# Side-chain recognition between a minibinder and dethiobiotin synthetase

The target was dethiobiotin synthetase from Cyanobacteriota, or possibly one domain of it: MDYKTACEFAIAQGLPTGENPDAFLLRLQAGEPPVPGQVTSLLLALSIIAEQSQEQQLLERHLVCALHRLAMESRQAFVQHKQSGLIWPPLLDQDLTRIAIAVGKIFAPQQAIALRPGQ

The starting design was an 80-residue minibinder: MKLSKKEKKKKAKKLGKRIKNDTAYMLNELGQAAKDVIKEAKSPGSGEALKEAISELISVINTMIDAFEDYKDELEEIKN

Folding the sequences together gives this model.
């Protein structure tokens, strides 16, 4: 998977246009678990973005929007449905944490992490 | 609490569907966590990334064990 494809995938999952009802964020907002393999593909795309954007000072606006929604709005949907009594797959909580960390690595390139976050 | 025969069948059907869907999701995650351990076991380095991959695999396994115990308890409740 190349950088362009990874960005397009992340945008499709986090900034859906409504033509893909199986987009990651739309499924969680509807109270449905991710499609099998969807989280694996998303984490791969995020890792490619992090690796190949390390020297870039600028990110495309739609990508930034999608990344923010994948990290924040997906967790928000998970919490809201869980509080309403929905039972999510047992590992989805851990996956949302992994997604948030992967987004964080995109925003904080490796040279910028000499001072560890939260210290 | 005692459930009617009809209530037991409804609960069993719902639980069976949940177990089927949860298991498909968890098996995919287990497979990926295991692949990450294999990858890091083959990588040159200090072994810190390997320790992290092993810890992640253990966490996945522990979550699955807890889920399986919950399924078993719920099934036993329906059976009784």
């Amino acid at each position: 998977m190349d950088y362009k494809t990874a960005c397009e995938f992340a945008i499709a999952q986090g900034l859906p246009t409504g033509e893909n009802p199986d987009a990651f964020l739309l499924r969680l907002q509807a109270g449905e678990p991710p499609v099998p393999g969807q989280v694996t593909s998303l984490l791969l795309a995020l890792s490619i973005i992090a690796e190949q954007s390390q020297e870039q000072q600028l990110l495309e606006r739609h990508l930034v929007c999608a990344l923010h929604r994948l990290a924040m709005e997906s967790r928000q949907a998970f919490v809201q449905h869980k509080q309403s009594g929905l039972i999510w797959p047992p590992l989805l909580d851990q996956d949302l944490t992994r997604i948030a960390i992967a987004v964080g690595k995109i925003f904080a390139p490796q040279q910028a992490i000499a001072l560890r976050p939260g210290q | 609490m005692k459930l009617s025969k009809k209530e037991k069948k409804k609960k069993a059907k719902k639980l069976g569907k949940r177990i089927k869907n949860d298991t498909a999701y968890m098996l995919n995650e287990l497979g990926q966590a295991a692949k990450d351990v294999i990858k890091e076991a083959k990588s040159p380095g200090s072994g810190e990334a390997l320790k992290e991959a092993i810890s992640e695999l253990i966490s996945v396994i522990n979550t699955m064990i807890d889920a399986f115990e919950d399924y078993k308890d719920e099934l036993e409740e329906i059976k009784n």

The site comprised two proline-rich loops of the target, around Pro34 and Pro90, and the adjoining helices, which presented Thr40, Leu91, Leu92, Gln94, Asp95 and Arg98. From the binder's first helix, Tyr25, Met26 and Glu29 gathered around target Leu91, joined by Val60 and Thr63 from the second.

All structures and binding effects described here were inferred by computation, not observed. Each step applied mutations to the working design, the best one found up to that point.

## Step 1: Tyr25Gln/Asn28His

Tyr25Gln/Asn28His was predicted to be binding-neutral. The binder's Tyr25 had lain against target Pro34, Pro89, Leu91 and Leu92 and hydrogen-bonded to Asp95. Glutamine gave up the leucines and Asp95 but bonded to the backbone of Pro34. Binder His28 preserved the hydrogen bond to target Thr40 and also touched Gly37. The new contacts may have offset the lost ones, and the working design was unchanged.

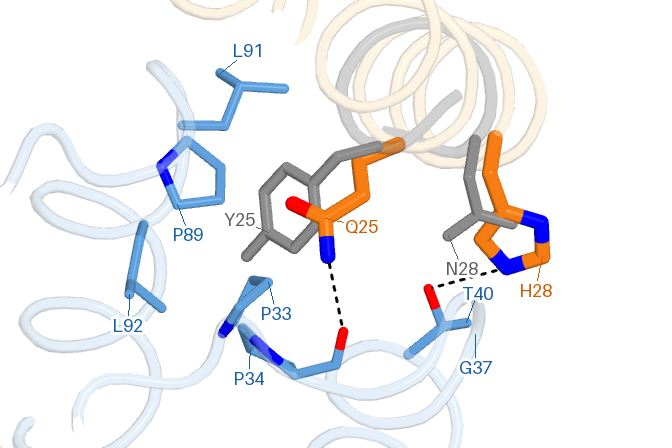
Tyr25Gln/Asn28His, with old side chains in gray, new ones in orange and target residues, including Pro34, Gly37, Thr40 and Pro89, in blue. The close-ups each come from a single predicted structure, whose polar contacts are dashed; only those that persist from model to model count as bonds in the text.

## Step 2: Asn28Asp/Ala33Glu

The Asn28Asp/Ala33Glu variant was predicted to bind tighter than the working design. On the first helix, Asp28 exchanged the hydrogen bond to target Thr40 for one to the backbone of Gly37, a natural pairing of carboxylate and loop amide. Binder Glu33 formed a salt bridge with target Arg98, where alanine had made no lasting contact. Either mutation could have supplied the gain, and both were carried forward.

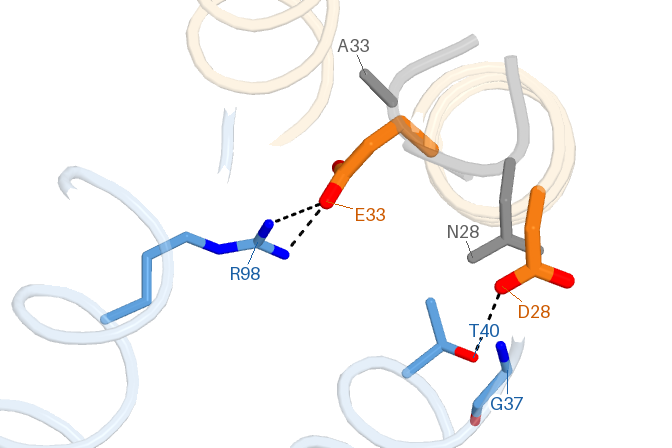
Asn28Asp/Ala33Glu beside target Gly37, Thr40 and Arg98.

## Step 3: Met26Leu/Glu29Phe

When Met26Leu/Glu29Phe was modeled, the complex was strongly destabilized. Leucine met target Pro90 and Leu91 as methionine had. The binder's Phe29 spread over target Val39, Thr40, Leu43, Leu91 and Asp95 but could not replace glutamate's salt bridge to Arg98. Binder Glu33 also lost its bridge, and Ser59 and Thr63 lost their hydrogen bonds to target Gln94. Broader packing apparently failed to repay these polar losses, and the pair was discarded.

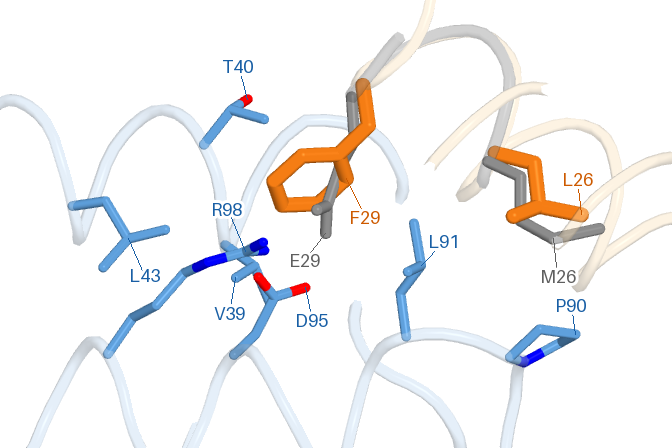
Met26Leu/Glu29Phe among target Val39, Leu43, Pro90, Leu91 and Arg98.

## Step 4: Glu29Gly/Thr63Leu

In silico, Glu29Gly/Thr63Leu lowered the expected affinity sharply. Glycine removed the salt bridge to target Arg98 and most of the contact with Leu91, and it is also a poor helix former. On the second helix, Leu63 still met target Leu91 but lacked threonine's contact with Pro90 and hydrogen bond to Gln94. Binder Glu56 picked up a bond to that glutamine, evidently too little compensation. Neither mutation was kept.

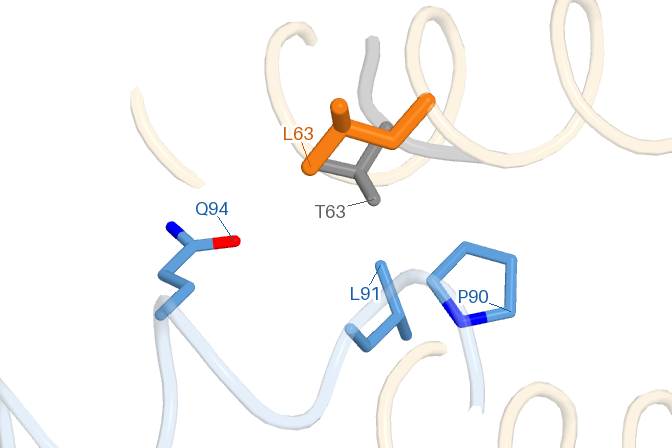
Thr63Leu with target Pro90, Leu91 and Gln94.

## Step 5: Glu33Gln/Tyr71Lys

Binding was computed for Glu33Gln/Tyr71Lys, which neither helped nor hurt. The binder's Gln33 only grazed target Arg98, and Lys71 on the second helix lost tyrosine's faint contact with target Pro90. The salt bridge from position 33 therefore seemed dispensable, which hinted that Asp28 had mattered more in step 2. The working design retained Glu33 and Tyr71.

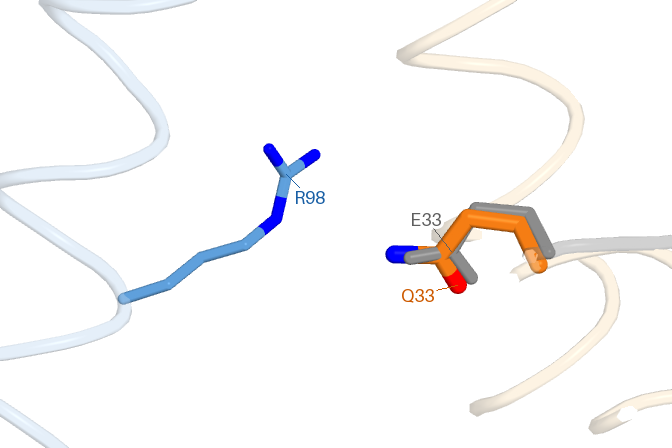
Glu33Gln next to target Arg98.

## Step 6: Met26Val/Thr63Tyr

Met26Val/Thr63Tyr was a large predicted loss for binding. Both original side chains had rested on target Pro90 and Leu91, but the variant could not be placed reliably, leaving no new contacts to interpret. A short, branched valine and a bulky tyrosine may have fitted this shared surface poorly. The pair was rejected.

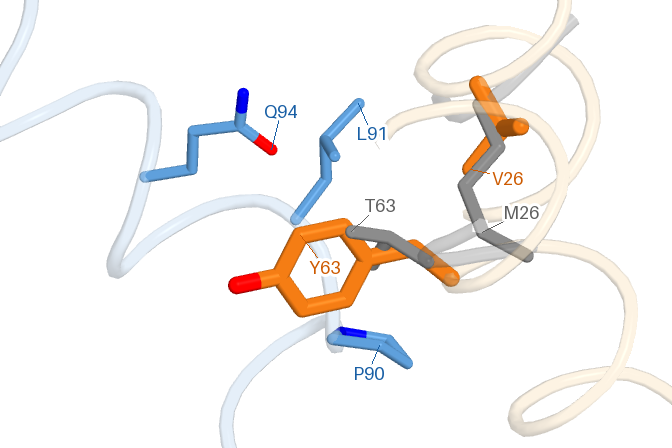
Met26Val/Thr63Tyr with target Pro90, Leu91 and Gln94.

## Step 7: Thr63Leu/Asp66Lys

Compared with the working design, the Thr63Leu/Asp66Lys variant bound tighter in the model. The binder's Leu63 packed against target Leu91 and Gln94, replacing a hydrogen bond with nonpolar contact, while binder Val60 drew away from Leu91. Neither aspartate nor lysine at position 66 touched the target steadily, so contacts did not explain any contribution from it.

Both mutations entered the working design. Since Thr63Leu had also been present in step 4, Glu29Gly became the likelier cause of that loss.

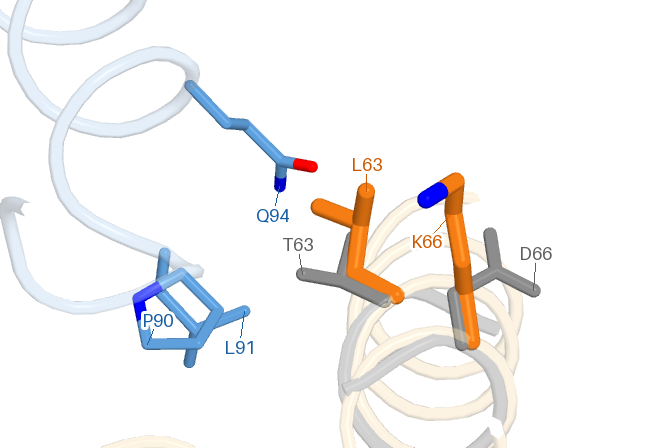
Thr63Leu/Asp66Lys with target Pro90, Leu91 and Gln94.

## Step 8: Tyr25Leu/Leu63Tyr

Modeling Tyr25Leu/Leu63Tyr gave a much less stable complex, with no dependable binding geometry. In the working design, Tyr25 had touched target Val39, Pro89 and Leu92 and bonded to Asp95, which leucine could not do. Tyrosine at binder position 63 had now twice accompanied an uncertain placement, suggesting too much bulk beside target Leu91 and Gln94. The working design stood.

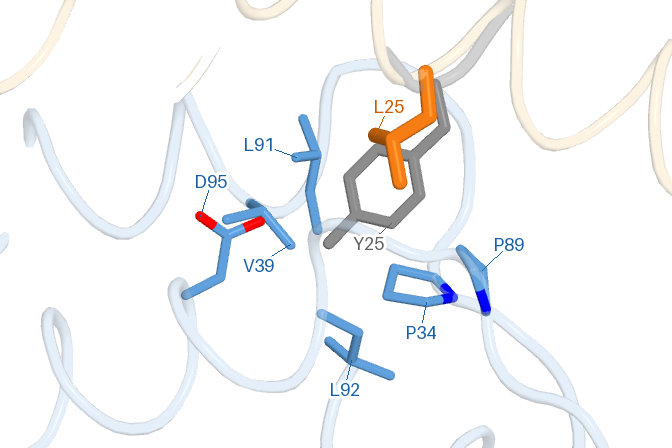
Tyr25Leu, laid onto the earlier design's pose, with target Pro34, Val39, Pro89, Leu92 and Asp95.

## Step 9: Tyr25Phe/Glu29Arg

Tyr25Phe/Glu29Arg was expected to lower affinity greatly. The binder's Phe25 lay against target Pro34, Pro89, Leu91 and Leu92 but had no hydroxyl for Asp95. Binder Arg29 formed a salt bridge with that aspartate and reached target Val39, while placing a positive charge near Arg98, formerly glutamate's partner. The missing hydrogen bond, the repulsion or both could have been responsible, and the variant was set aside.

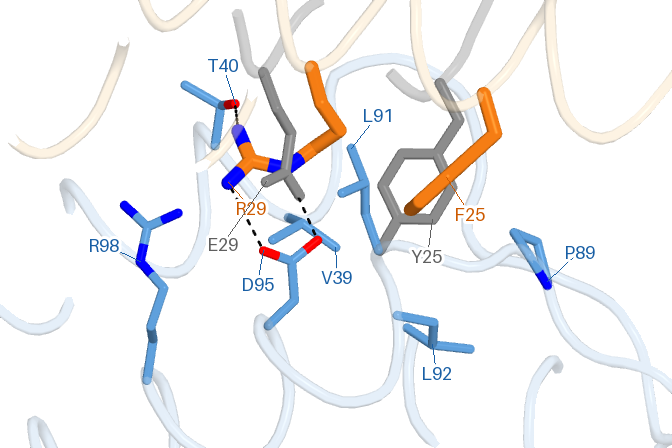
Tyr25Phe/Glu29Arg near target Val39, Pro89, Leu91, Asp95 and Arg98.

## Step 10: Arg18Lys/Glu29Asp

On evaluation, Arg18Lys/Glu29Asp hurt predicted binding severely. Arg18 on the first helix had leaned on target Ile87, which lysine scarcely reached. The shorter Asp29 kept glutamate's contacts, including the bridge to target Arg98, although binder Ser59 lost its bond to target Gln94. These modest changes did not fully explain so large a loss. Both mutations were dropped.

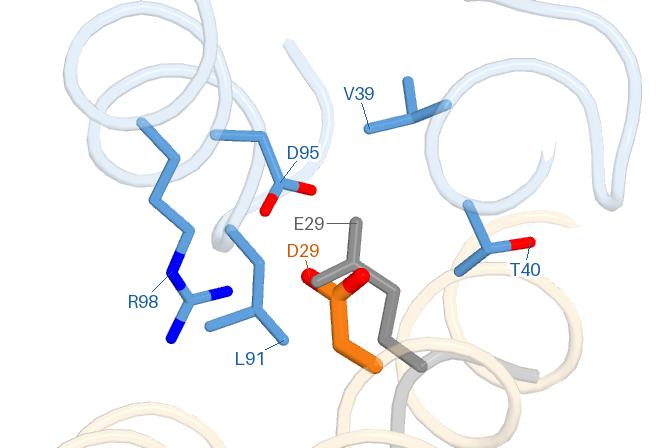
Glu29Asp with target Leu91, Asp95 and Arg98.

## Step 11: Asp22Thr/Met26Leu

Asp22Thr/Met26Leu was computed to be a major loss for binding. Both first-helix residues had touched target Pro90, and Met26 also met Leu91. No trustworthy arrangement emerged for the variant, so the cause remained uncertain, though methionine's flexible, unbranched chain may have followed this surface better than leucine could. The working design was retained.

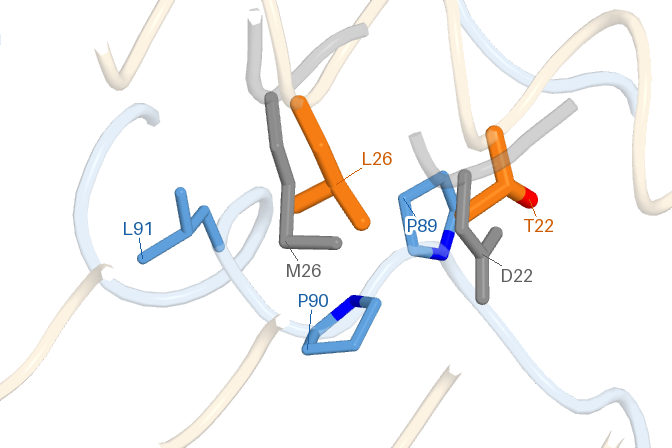
Asp22Thr/Met26Leu with target Pro89, Pro90 and Leu91.

## Step 12: Arg18Lys/Leu63Ile

Against the working design, the Arg18Lys/Leu63Ile variant was predicted to bind more weakly. Isoleucine kept contact with target Leu91 and Gln94 and added Pro90, and binder Val60 returned to Leu91. Lysine again made little contact with target Ile87. That loosening, or isoleucine's lower preference for a helix, may have outweighed the added packing. The pair was not adopted.

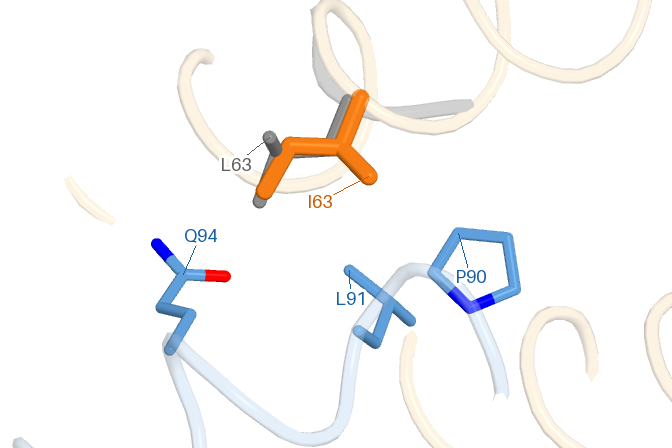
Leu63Ile against target Pro90, Leu91 and Gln94.

## Step 13: Met26Tyr/Leu63Val

With Met26Tyr/Leu63Val, the modeled complex was greatly destabilized. The binder's Tyr26 and Val63 both touched target Pro90 and Leu91, and binder Val60 regained Leu91, but position 63 no longer reached target Gln94. The contacts alone accounted poorly for the result, although a rigid ring in place of methionine could have strained the fit. The variant was discarded.

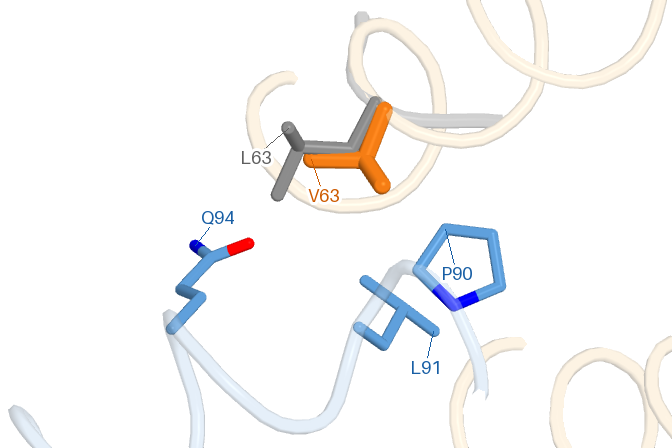
Leu63Val beside target Pro90, Leu91 and Gln94.

## Step 14: Arg18Lys/Glu29Tyr

In silico, Arg18Lys/Glu29Tyr reduced predicted affinity steeply, and the binder's position could not be established. The original residues had engaged target Ile87, Leu91 and Arg98. Like phenylalanine in step 3, tyrosine offered no charge to either Asp95 or Arg98 of the target, a plausible liability that could not be separated from the lysine's effect. Nothing was carried forward.

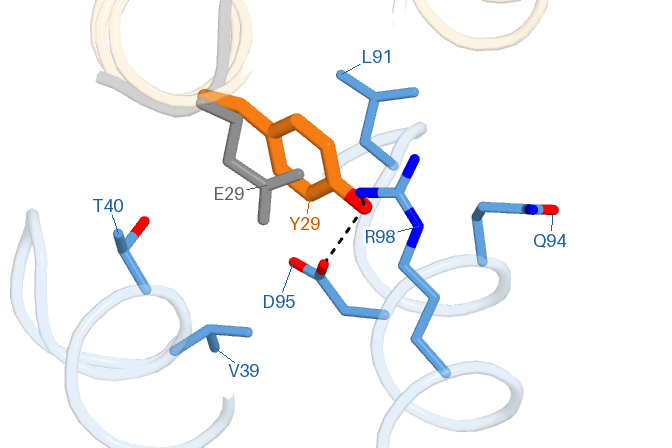
Glu29Tyr with target Val39, Leu91, Asp95 and Arg98.

## Step 15: Tyr25Ser/Gln32Met

Binding was modeled for Tyr25Ser/Gln32Met, which left it about the same. Serine gave up tyrosine's packing and its bond to target Asp95, merely brushing Pro34 and Pro36. Met32 on the first helix touched target Thr40 as glutamine had. Binder Ala24 and Asp28 gained packing against target Pro36 and Thr40, respectively, perhaps making up for the missing ring. The working design stayed as it was.

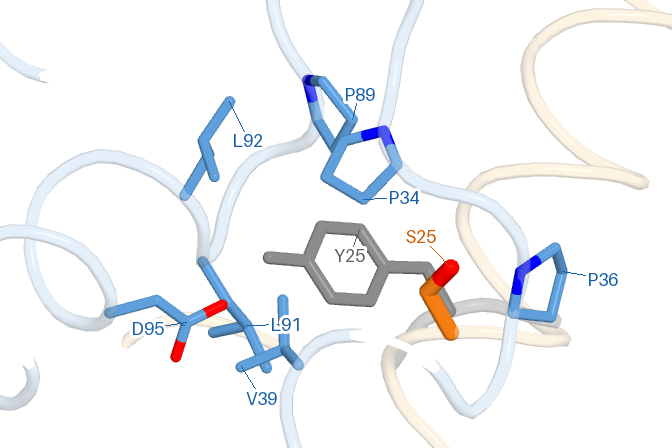
Tyr25Ser near target Pro34, Pro36, Pro89 and Asp95.

## Step 16: Tyr25Phe/Gln32Ser

Tyr25Phe/Gln32Ser was a heavy loss for predicted binding. The ring left target Val39, Leu92 and Asp95 for the loop from Pro33 to Pro36, while keeping Pro89. Binder Ser32 still touched target Thr40. Together with step 9, this suggested that a ring at position 25 needed its hydroxyl, although neither step isolated the mutation. The pair was rejected.

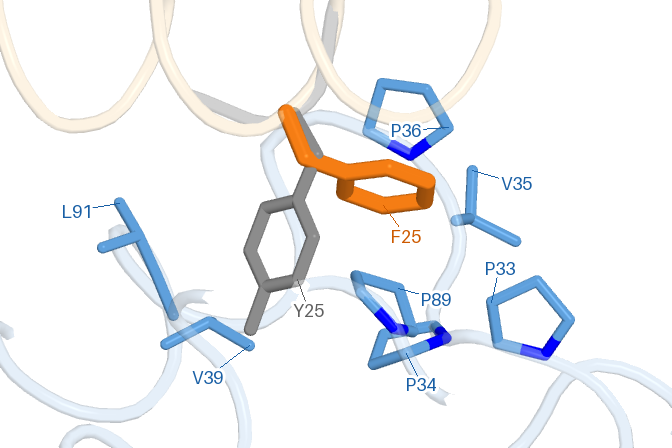
Tyr25Phe with target Pro33, Pro34, Val35, Pro36 and Pro89.

## Step 17: Asn21Tyr/Glu29Arg

The Asn21Tyr/Glu29Arg variant was computed to bind tighter than the working design. Asn21 on the first helix had made no steady contact, whereas tyrosine lay against target Pro33, Pro34 and Pro36 and hydrogen-bonded to the Pro34 backbone. Aromatic faces generally pack well on proline rings. Binder Ala24 also met target Pro36.

The binder's Arg29 touched target Val39 and Leu91 and bridged to Asp95, close to the like charge of Arg98, just as in step 9. The opposite outcomes thus pointed to the added Tyr21, the retained Tyr25 or both, leaving arginine's own contribution unresolved. Both mutations were kept.

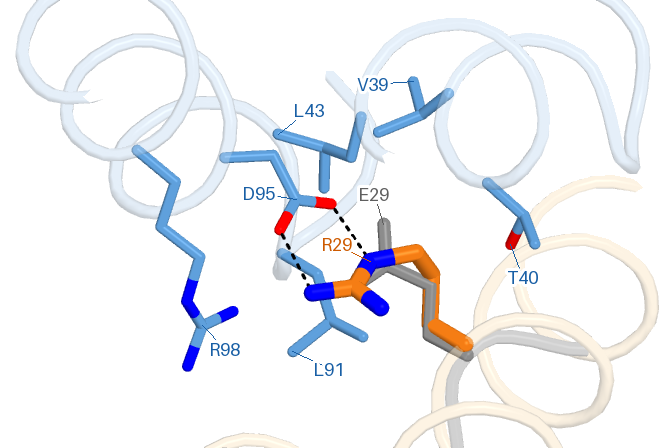
Glu29Arg among target Val39, Leu91, Asp95 and Arg98.

## The resulting design

The best design combined Asn21Tyr/Asn28Asp/Glu29Arg/Ala33Glu/Thr63Leu/Asp66Lys. It was predicted to bind far better than the start, with a confidently modeled interface.

Its sequence was: MKLSKKEKKKKAKKLGKRIKYDTAYMLDRLGQEAKDVIKEAKSPGSGEALKEAISELISVINLMIKAFEDYKDELEEIKN

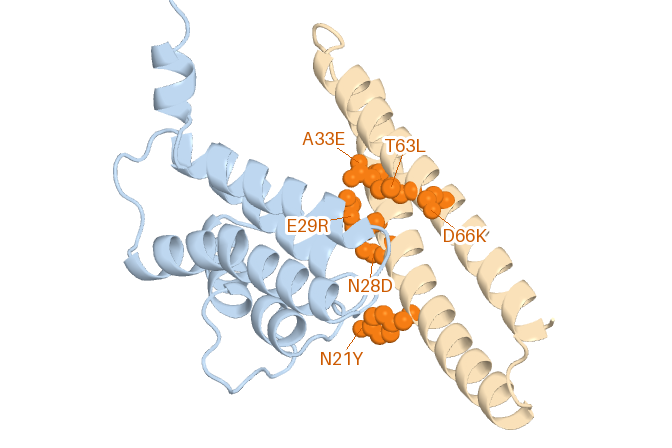
The whole final complex, with the target in pale blue, the binder in pale orange and side chains that differ from the start as orange spheres.

## What the target wanted from a binder

The predictions favored nonpolar packing around target Pro90 and Leu91, supplied by binder Met26, Val60, Leu63 and Ala67. They also favored tyrosine at binder position 21 against the target's Pro33 to Pro36 loop, and arginine at 18 against target Ile87. Binder Tyr25 combined packing with a hydrogen bond to target Asp95, although variants with polar glutamine or serine there held level.

Binder position 29 did best with a long, charged side chain, either glutamate paired with target Arg98 or, alongside Tyr21 and Tyr25, arginine paired with target Asp95. In the final model, binder Asp28, Glu56 and Ser59 added polar links to target Thr40, Arg98 and Gln94, respectively.

The predictions disfavored variants that replaced binder Met26 or carried lysine at 18, phenylalanine or leucine at 25, glycine, aspartate or an aromatic residue at 29, or tyrosine, valine or isoleucine at 63. Because mutations always came in pairs, each preference remained an inference. Additional packing alone did not ensure better predicted binding, particularly when polar links were lost with it.